# Editing a minibinder against the atnA carrier domain

Our target was the carrier domain of the nonribosomal peptide synthetase atnA from Emericella nidulans.

Target sequence: QPTSDIEKKVQAAFSATLNIPVESVGLNTSFLSVGGDSISAMQVMSRLRSQNLRITVQDILKLRTVAALAGRAQYIE

Starting binder sequence: SEEEEEIDLLNYDYDALDVNDRSEVLRVARAFRKYIRKLAKSGDGGGLDEAEEDAILDAFQRFAEKVADKF

Here is the predicted structure of the unmutated complex.
């Protein structure tokens, strides 16, 4: 269901960090609902920054879903 | 030890934190995990402490900026 480049990268980061199948992470899947916590939030942030996506742990914990995070995330030049 | 000492996450000195002090980094990370689990589980914190929630999440971002690459 994720279609944009950013949406796919957020989906993959959830999947890789939480060790769950990528197909179980939809646009409206909440980070906290699939076992996310403060430590994994930092890992998601770090992973996405290595891919030049600016995202914060504040955003991850407040916005929670792939769709919402993708709407806020921006590439770092 | 049998009891966990509570950390005052809003008054903690993140600038003084030694990012290579693994036990202290983990102690602070566990305090954030505990708080966020409570907040997520209650679901009803809005009226009481939206400002406190925002302050805690801001503190978490400051902590994460220093230590995220250690995780």
């Amino acid at each position: 269901q994720p279609t944009s480049d950013i949406e796919k990268k957020v989906q993959a980061a959830f999947s890789a960090t939480l060790n769950i199948p990528v197909e179980s992470v939809g646009l409206n899947t909440s980070f906290l609902s699939v076992g996310g916590d403060s430590i994994s939030a930092m890992q998601v942030m770090s992973r996405l920054r290595s891919q030049n996506l600016r995202i914060t742990v504040q955003d991850i914990l407040k916005l929670r879903t792939v769709a919402a995070l993708a709407g806020r995330a921006q590439y770092i030049e | 030890s049998e009891e966990e000492e509570e950390i005052d996450l809003l008054n903690y000195d993140y600038d003084a934190l030694d990012v290579n002090d693994r036990s202290e980094v983990l102690r602070v990370a566990r305090a954030f995990r505990k708080y966020i689990r409570k907040l997520a589980k209650s679901g009803d914190g809005g009226g009481l402490d939206e400002a406190e929630e925002d302050a805690i999440l801001d503190a978490f971002q400051r902590f994460a900026e220093k230590v995220a690459d250690k995780f």

Every structure here, and every verdict on whether an edit helped, hurt or preserved binding, was computed rather than measured.

Trial 1. With R33Q, F60L and A68V made, the binder was predicted to bind about as well as the starting sequence, which remained our working design. In the binder's first helix, Q33 traded a salt bridge to target D37 for a hydrogen bond. In its second helix, L60 kept target S38 and V57 but lost M42 and L61, while V68 settled against target M45. Gains may have offset losses.

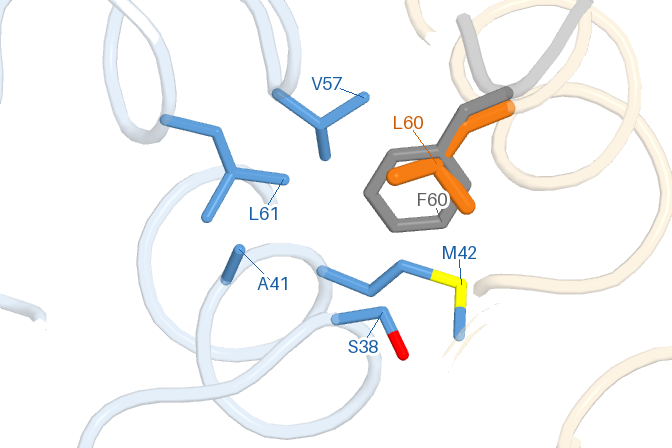
F60L is shown with the old side chain in gray, the new one in orange, and target S38, A41, M42, V57 and L61 in blue. Only one of the repeated predictions is pictured each time, with dashes for its possible hydrogen bonds; the description keeps to bonds found in a majority of the models.

Trial 2. The R33D and L57Y variant was also expected to bind about as well as the working design, and was not kept. Binder D33 brought a like charge near target D37, but hydrogen bonded to target S38. On the second helix, the larger Y57 reached target Q58 as well as L61 and K62. These contacts perhaps made up for the repulsion.

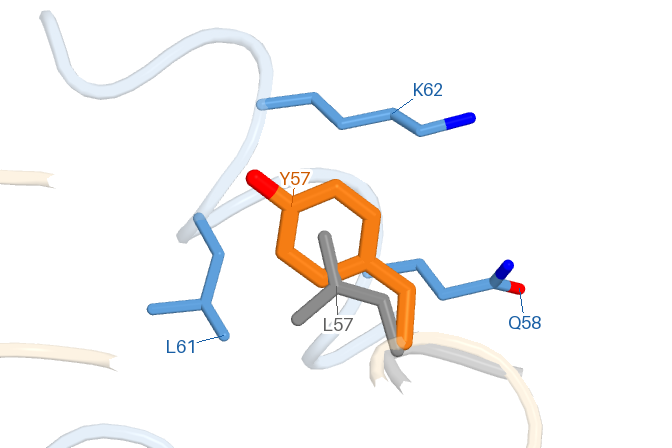
L57Y is shown with target Q58, L61 and K62.

Trial 3. Consider A16N and V67A. Predicted affinity was neither clearly raised nor lowered, so the working design stood. Binder position 16, in a loop, had no lasting target contact before or after. On the second helix, V67 had only grazed target M42, so alanine probably gave up little, and neighboring A68 now leaned on that methionine.

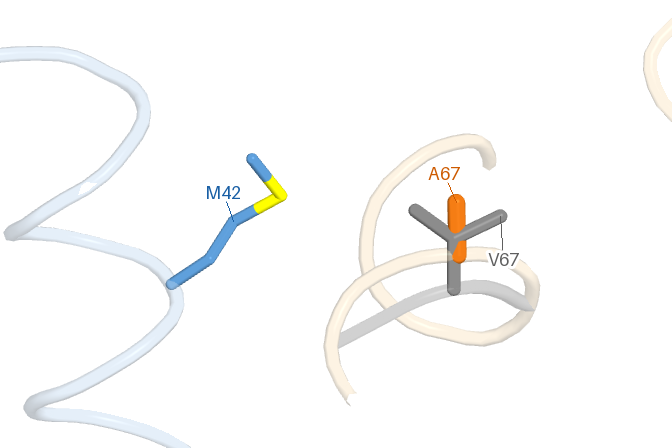
V67A is shown beside target M42.

Trial 4. I'd call R33L with L57V a predicted loser against the working design. Binder L33 still lay against target D37, but leucine could not form arginine's salt bridge. The smaller V57 retained target L61 and K62 and added Q58. Since glutamine and aspartate had been tolerated at binder position 33, the trouble may have been a greasy side chain at a polar site, though L57V could have shared the blame.

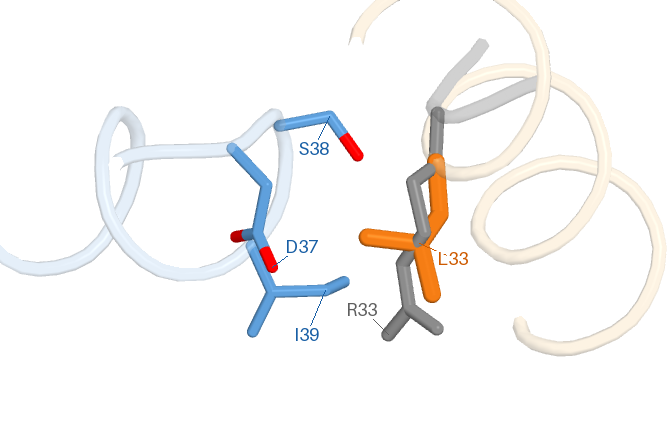
R33L is shown with target D37, S38 and I39.

Trial 5. In terms of predicted binding, D58S, F60N and Q61W were a large step backward. The variant could not be placed reliably on the target, leaving only the old contacts to read. On the second helix, D58 had just brushed target Q58, whereas F60 had covered target S38, M42, V57 and L61, and Q61 had hydrogen bonded to the backbone of target V57. Asparagine plausibly suited that largely hydrophobic patch poorly, and bulky tryptophan may have disrupted the hydrogen bond.

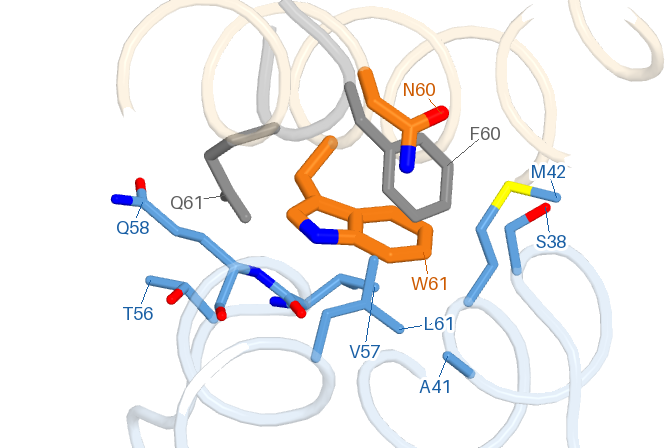
Q61W and F60N are shown with target S38, A41, M42, T56, V57, Q58 and L61.

Trial 6. The F63V, A64M and V67K edits sharply reduced predicted affinity, and again no trustworthy complex emerged. All three second-helix positions had faced target M42, V67 only lightly, and A64 had also met target V57. Removing a ring, crowding a small site and placing a charge near methionine could each have spoiled the fit.

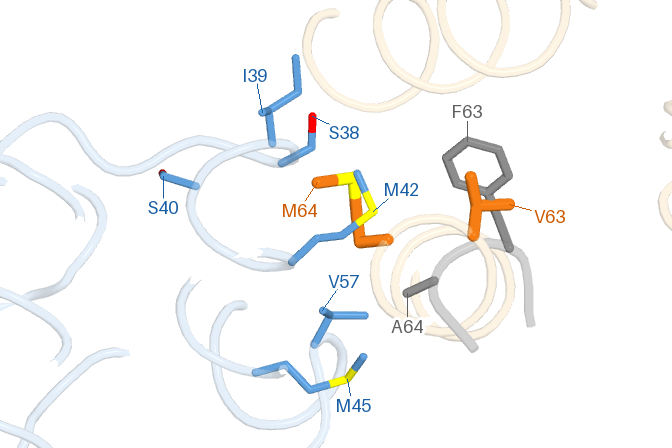
A64M and F63V are shown with target S38, I39, S40, M42, M45 and V57, the variant laid onto the earlier design's pose.

Trial 7. With R33L and F71S made, the binder was predicted to bind far worse. Binder L33 again lacked the salt bridge to target D37. At the binder's C-terminal tip, F71 had rested on target I39 and M42, and small, polar serine held neither. A new salt bridge from binder E53 to target R64 did not rescue the variant. The drop exceeded that in trial 4, suggesting that the terminal ring mattered.

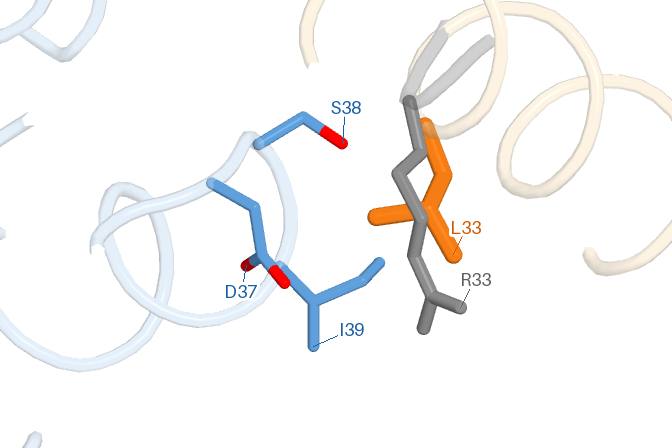
R33L is shown beside target D37, S38 and I39.

Trial 8. The A68V and F71R variant was expected to bind less avidly than the working design. Binder V68 met target S46, but R71 found no stable partner, and binder R33 no longer nestled against target D37. A68V had been tolerated in trial 1, so the likelier cause was swapping a hydrophobic ring for a charged chain.

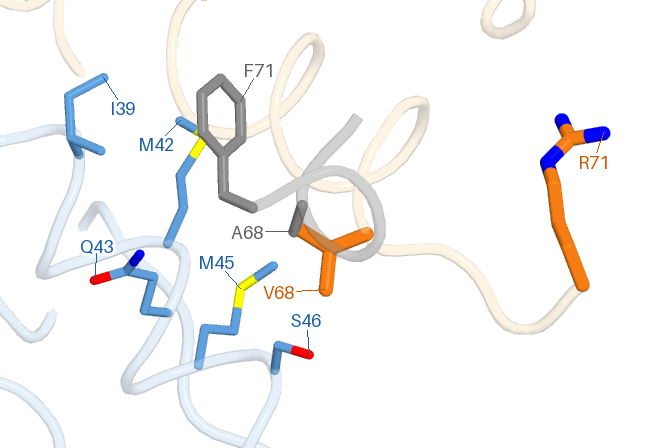
A68V and F71R are shown with target I39, M42, Q43, M45 and S46.

Trial 9. Consider A40S, A68L and F71D. Computed affinity was lowered relative to the working design. On the first helix, S40 lost alanine's faint touch on target L32. Binder L68 reached target M42 and S46, but charged D71 let go of target I39 and M42. Extra packing nearby apparently could not replace the phenylalanine.

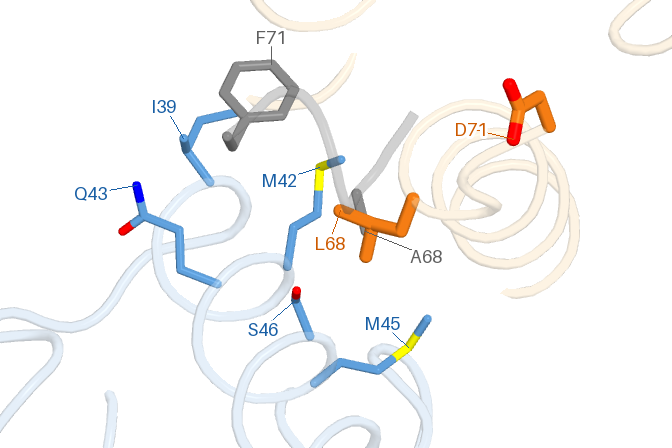
A68L and F71D are shown with target I39, M42, Q43, M45 and S46.

Trial 10. I'd call R22M with G43E a predicted winner, and both edits entered the working design. Neither binder position, 22 in the first helix or 43 in a loop, held a steady contact with the target before or after, so their contacts did not explain the gain. An effect on the binder's own shape, or of its more negative charge, was only a possibility.

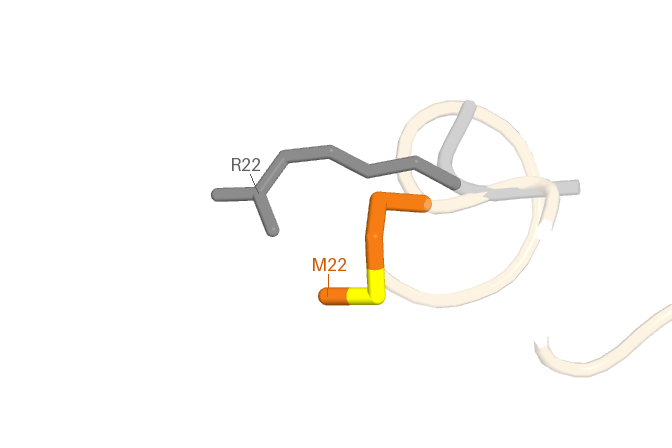
R22M is shown, with no target residue close enough to draw.

Trial 11. In terms of modelled binding, I36Y, L39P and L57F were a long step backward from the new working design. On the first helix, Y36 kept target S38 and L61 but lost D37, and P39 lost a glancing contact with target R64. Binder F57 kept target L61 and K62 and added Q58. Proline may have distorted the helix, although the larger rings could also have fitted poorly.

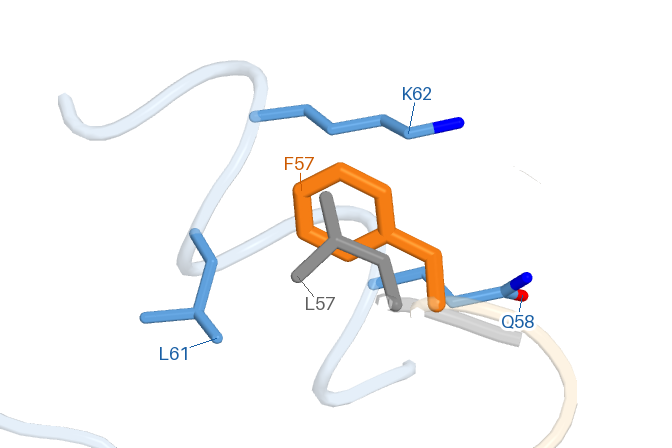
L57F is shown with target Q58, L61 and K62.

Trial 12. The A40L and F71V edits reduced predicted affinity. Binder L40 lay against target L32, as alanine had. Binder V71 kept target M42 and made a backbone hydrogen bond to Q43, but no longer reached I39. Elsewhere, binder L57 slipped off target L61, and binder F60 off target A41. This hinted that position 71 needed size as well as hydrophobicity, though A40L might have contributed.

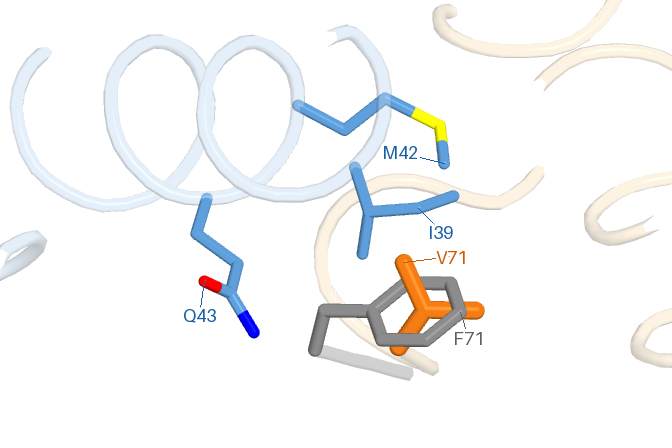
F71V is shown with target I39, M42 and Q43.

Trial 13. With R33N, L39M and D58A made, the binder was predicted to bind better, and all three edits were carried forward. Binder N33 stayed against target D37, giving up the salt bridge but hydrogen bonding to the backbone of target S38. Where leucine had only skimmed target R64, flexible M39 made a backbone hydrogen bond to it and reached target L61. Binder position 58 remained at the fringe of target Q58. The new contacts plausibly helped, but no single edit could take the credit.

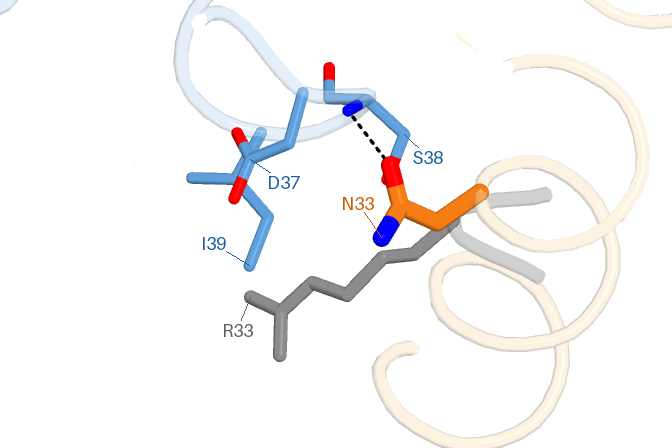
R33N is shown with target D37, S38 and I39.

Trial 14. The E2L and D49S variant was expected to bind about as well as this working design, and was set aside. Both binder positions lay in loops, with no persistent target contact before or after. Binder M39 lost touch with target L61 at no clear cost, suggesting that this contact was dispensable.

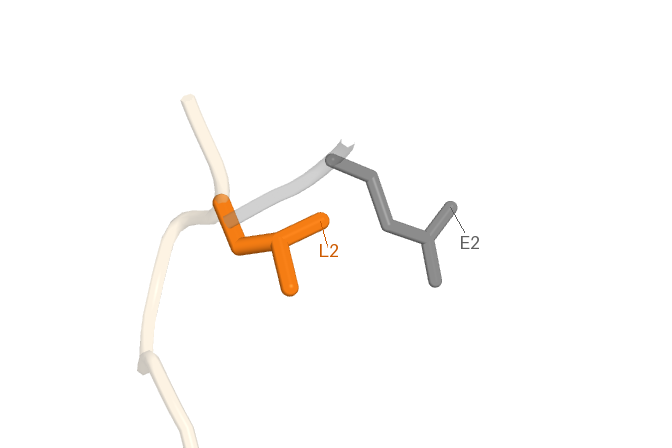
E2L is shown with the old binder laid onto the new pose and no target residue near enough to draw.

Trial 15. Consider F32I, Q61H and V67L. Predicted affinity was greatly lowered. On the first helix, I32 made fuller contact with target S38, while binder L67 stayed on target M42. Binder H61 kept target T56 and Q58 but lost both the packing and the backbone hydrogen bond at target V57. I suspected that loss most, since a rigid histidine ring offered different geometry from glutamine's amide, but the edit was not tested alone.

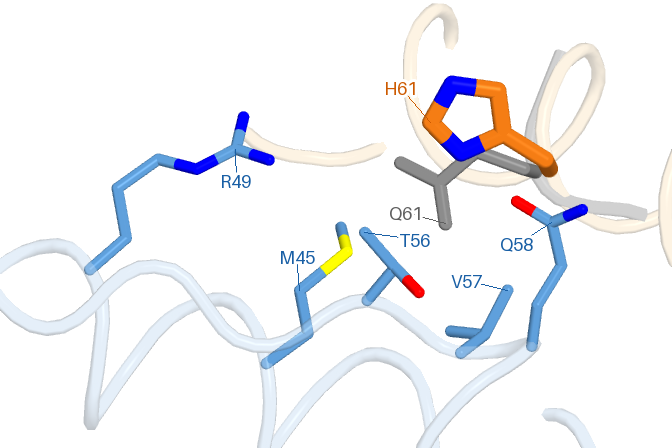
Q61H is shown with target M45, R49, T56, V57 and Q58.

Trial 16. I'd call A40E, D49S and A68V neutral for predicted binding, and none was kept. Binder E40 still met target L32, perhaps through the nonpolar stem of its side chain, and S49 stayed out of contact. Binder V68 pressed on target M42 and M45, which alanine had scarcely reached, yet the added packing brought no clear net gain.

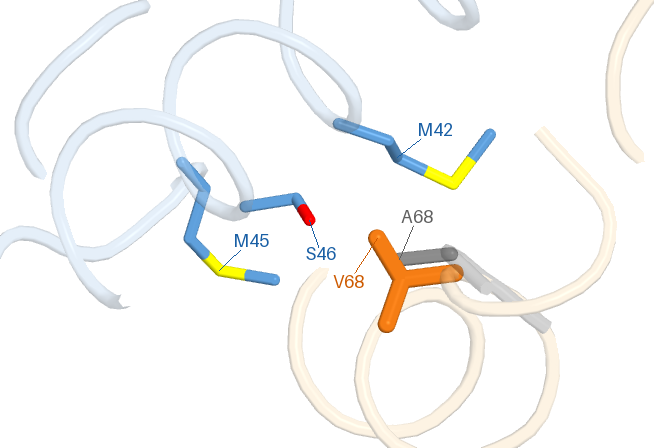
A68V is shown with target M42, M45 and S46.

Trial 17. In terms of computed binding, M22P, N33Q and A58D were a step backward. Binder Q33 preserved asparagine's contacts with target D37 and S38, position 58 still only brushed target Q58, and position 22 stayed off the target. The contacts therefore did not explain the loss. Proline might have disturbed the first helix, or reversing D58A might have undone a benefit.

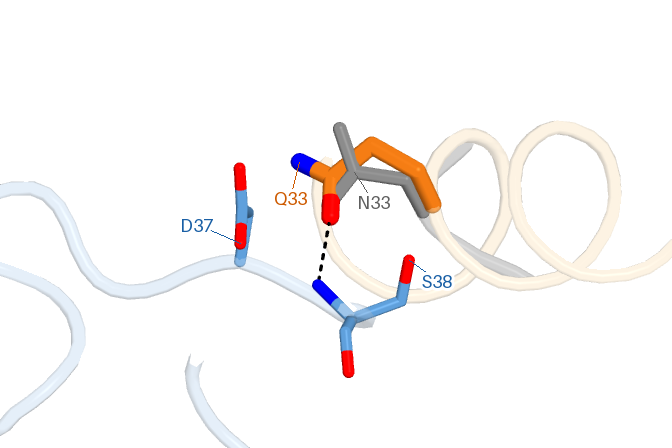
N33Q is shown with target D37 and S38.

Trial 18. The E2L, D49S and A68V edits were roughly neutral for predicted affinity, leaving the working design unchanged. The binder's loop residues L2 and S49 again found no steady partner. Binder V68 sat more closely against target M45 and S46 than alanine had, so this site seemed to accept extra bulk without rewarding it.

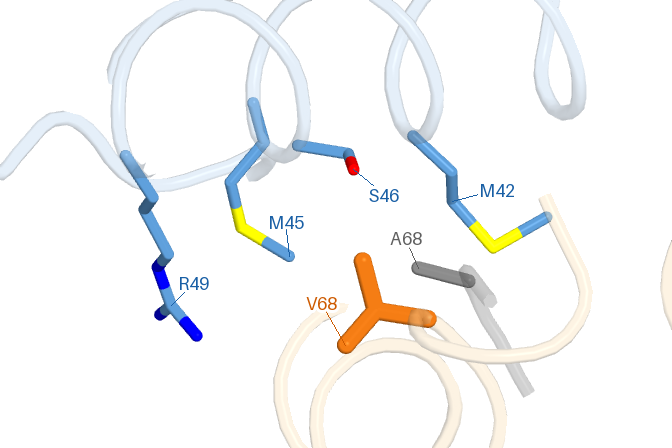
A68V is shown with target M42, M45, S46 and R49.

The best design overall came from trial 13. It carried R22M, R33N, L39M, G43E and D58A, had a confidently modelled interface, and was predicted to bind better than the start.

Final binder sequence: SEEEEEIDLLNYDYDALDVNDMSEVLRVARAFNKYIRKMAKSEDGGGLDEAEEDAILAAFQRFAEKVADKF

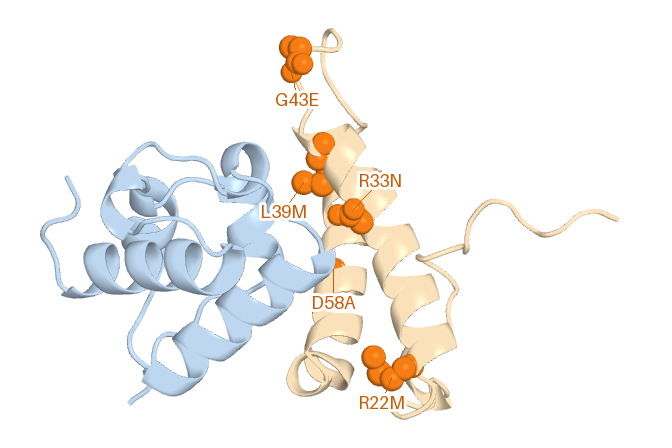
The whole final complex is shown with the target in pale blue, the binder in pale orange, and side chains that differ from the start as orange spheres.

So what did this target want? The predictions favored hydrophobic cover over target I39, M42, V57 and L61. Binder F60 lay at the center, supported by I36, L57, F63, a small A64 and V67, although leucine at 60 and alanine at 67 were tolerated alongside other edits. They also favored a large hydrophobic ring at binder position 71, since every variant that replaced F71 fared worse.

Around that core, the predictions favored binder Q61, hydrogen bonded to the backbone of target V57, and a polar residue at binder position 33 beside target D37 and S38, where a positive charge was not required. Binder D54 and E65 formed salt bridges with target K62 and R49, respectively, but were never varied.

Because the edits always came in groups, the warnings remained inferences. The predictions favored avoiding proline in the binder's first helix, leucine at 33, rings in place of Q61, and combinations that put polar, charged or crowding side chains into the core over target M42.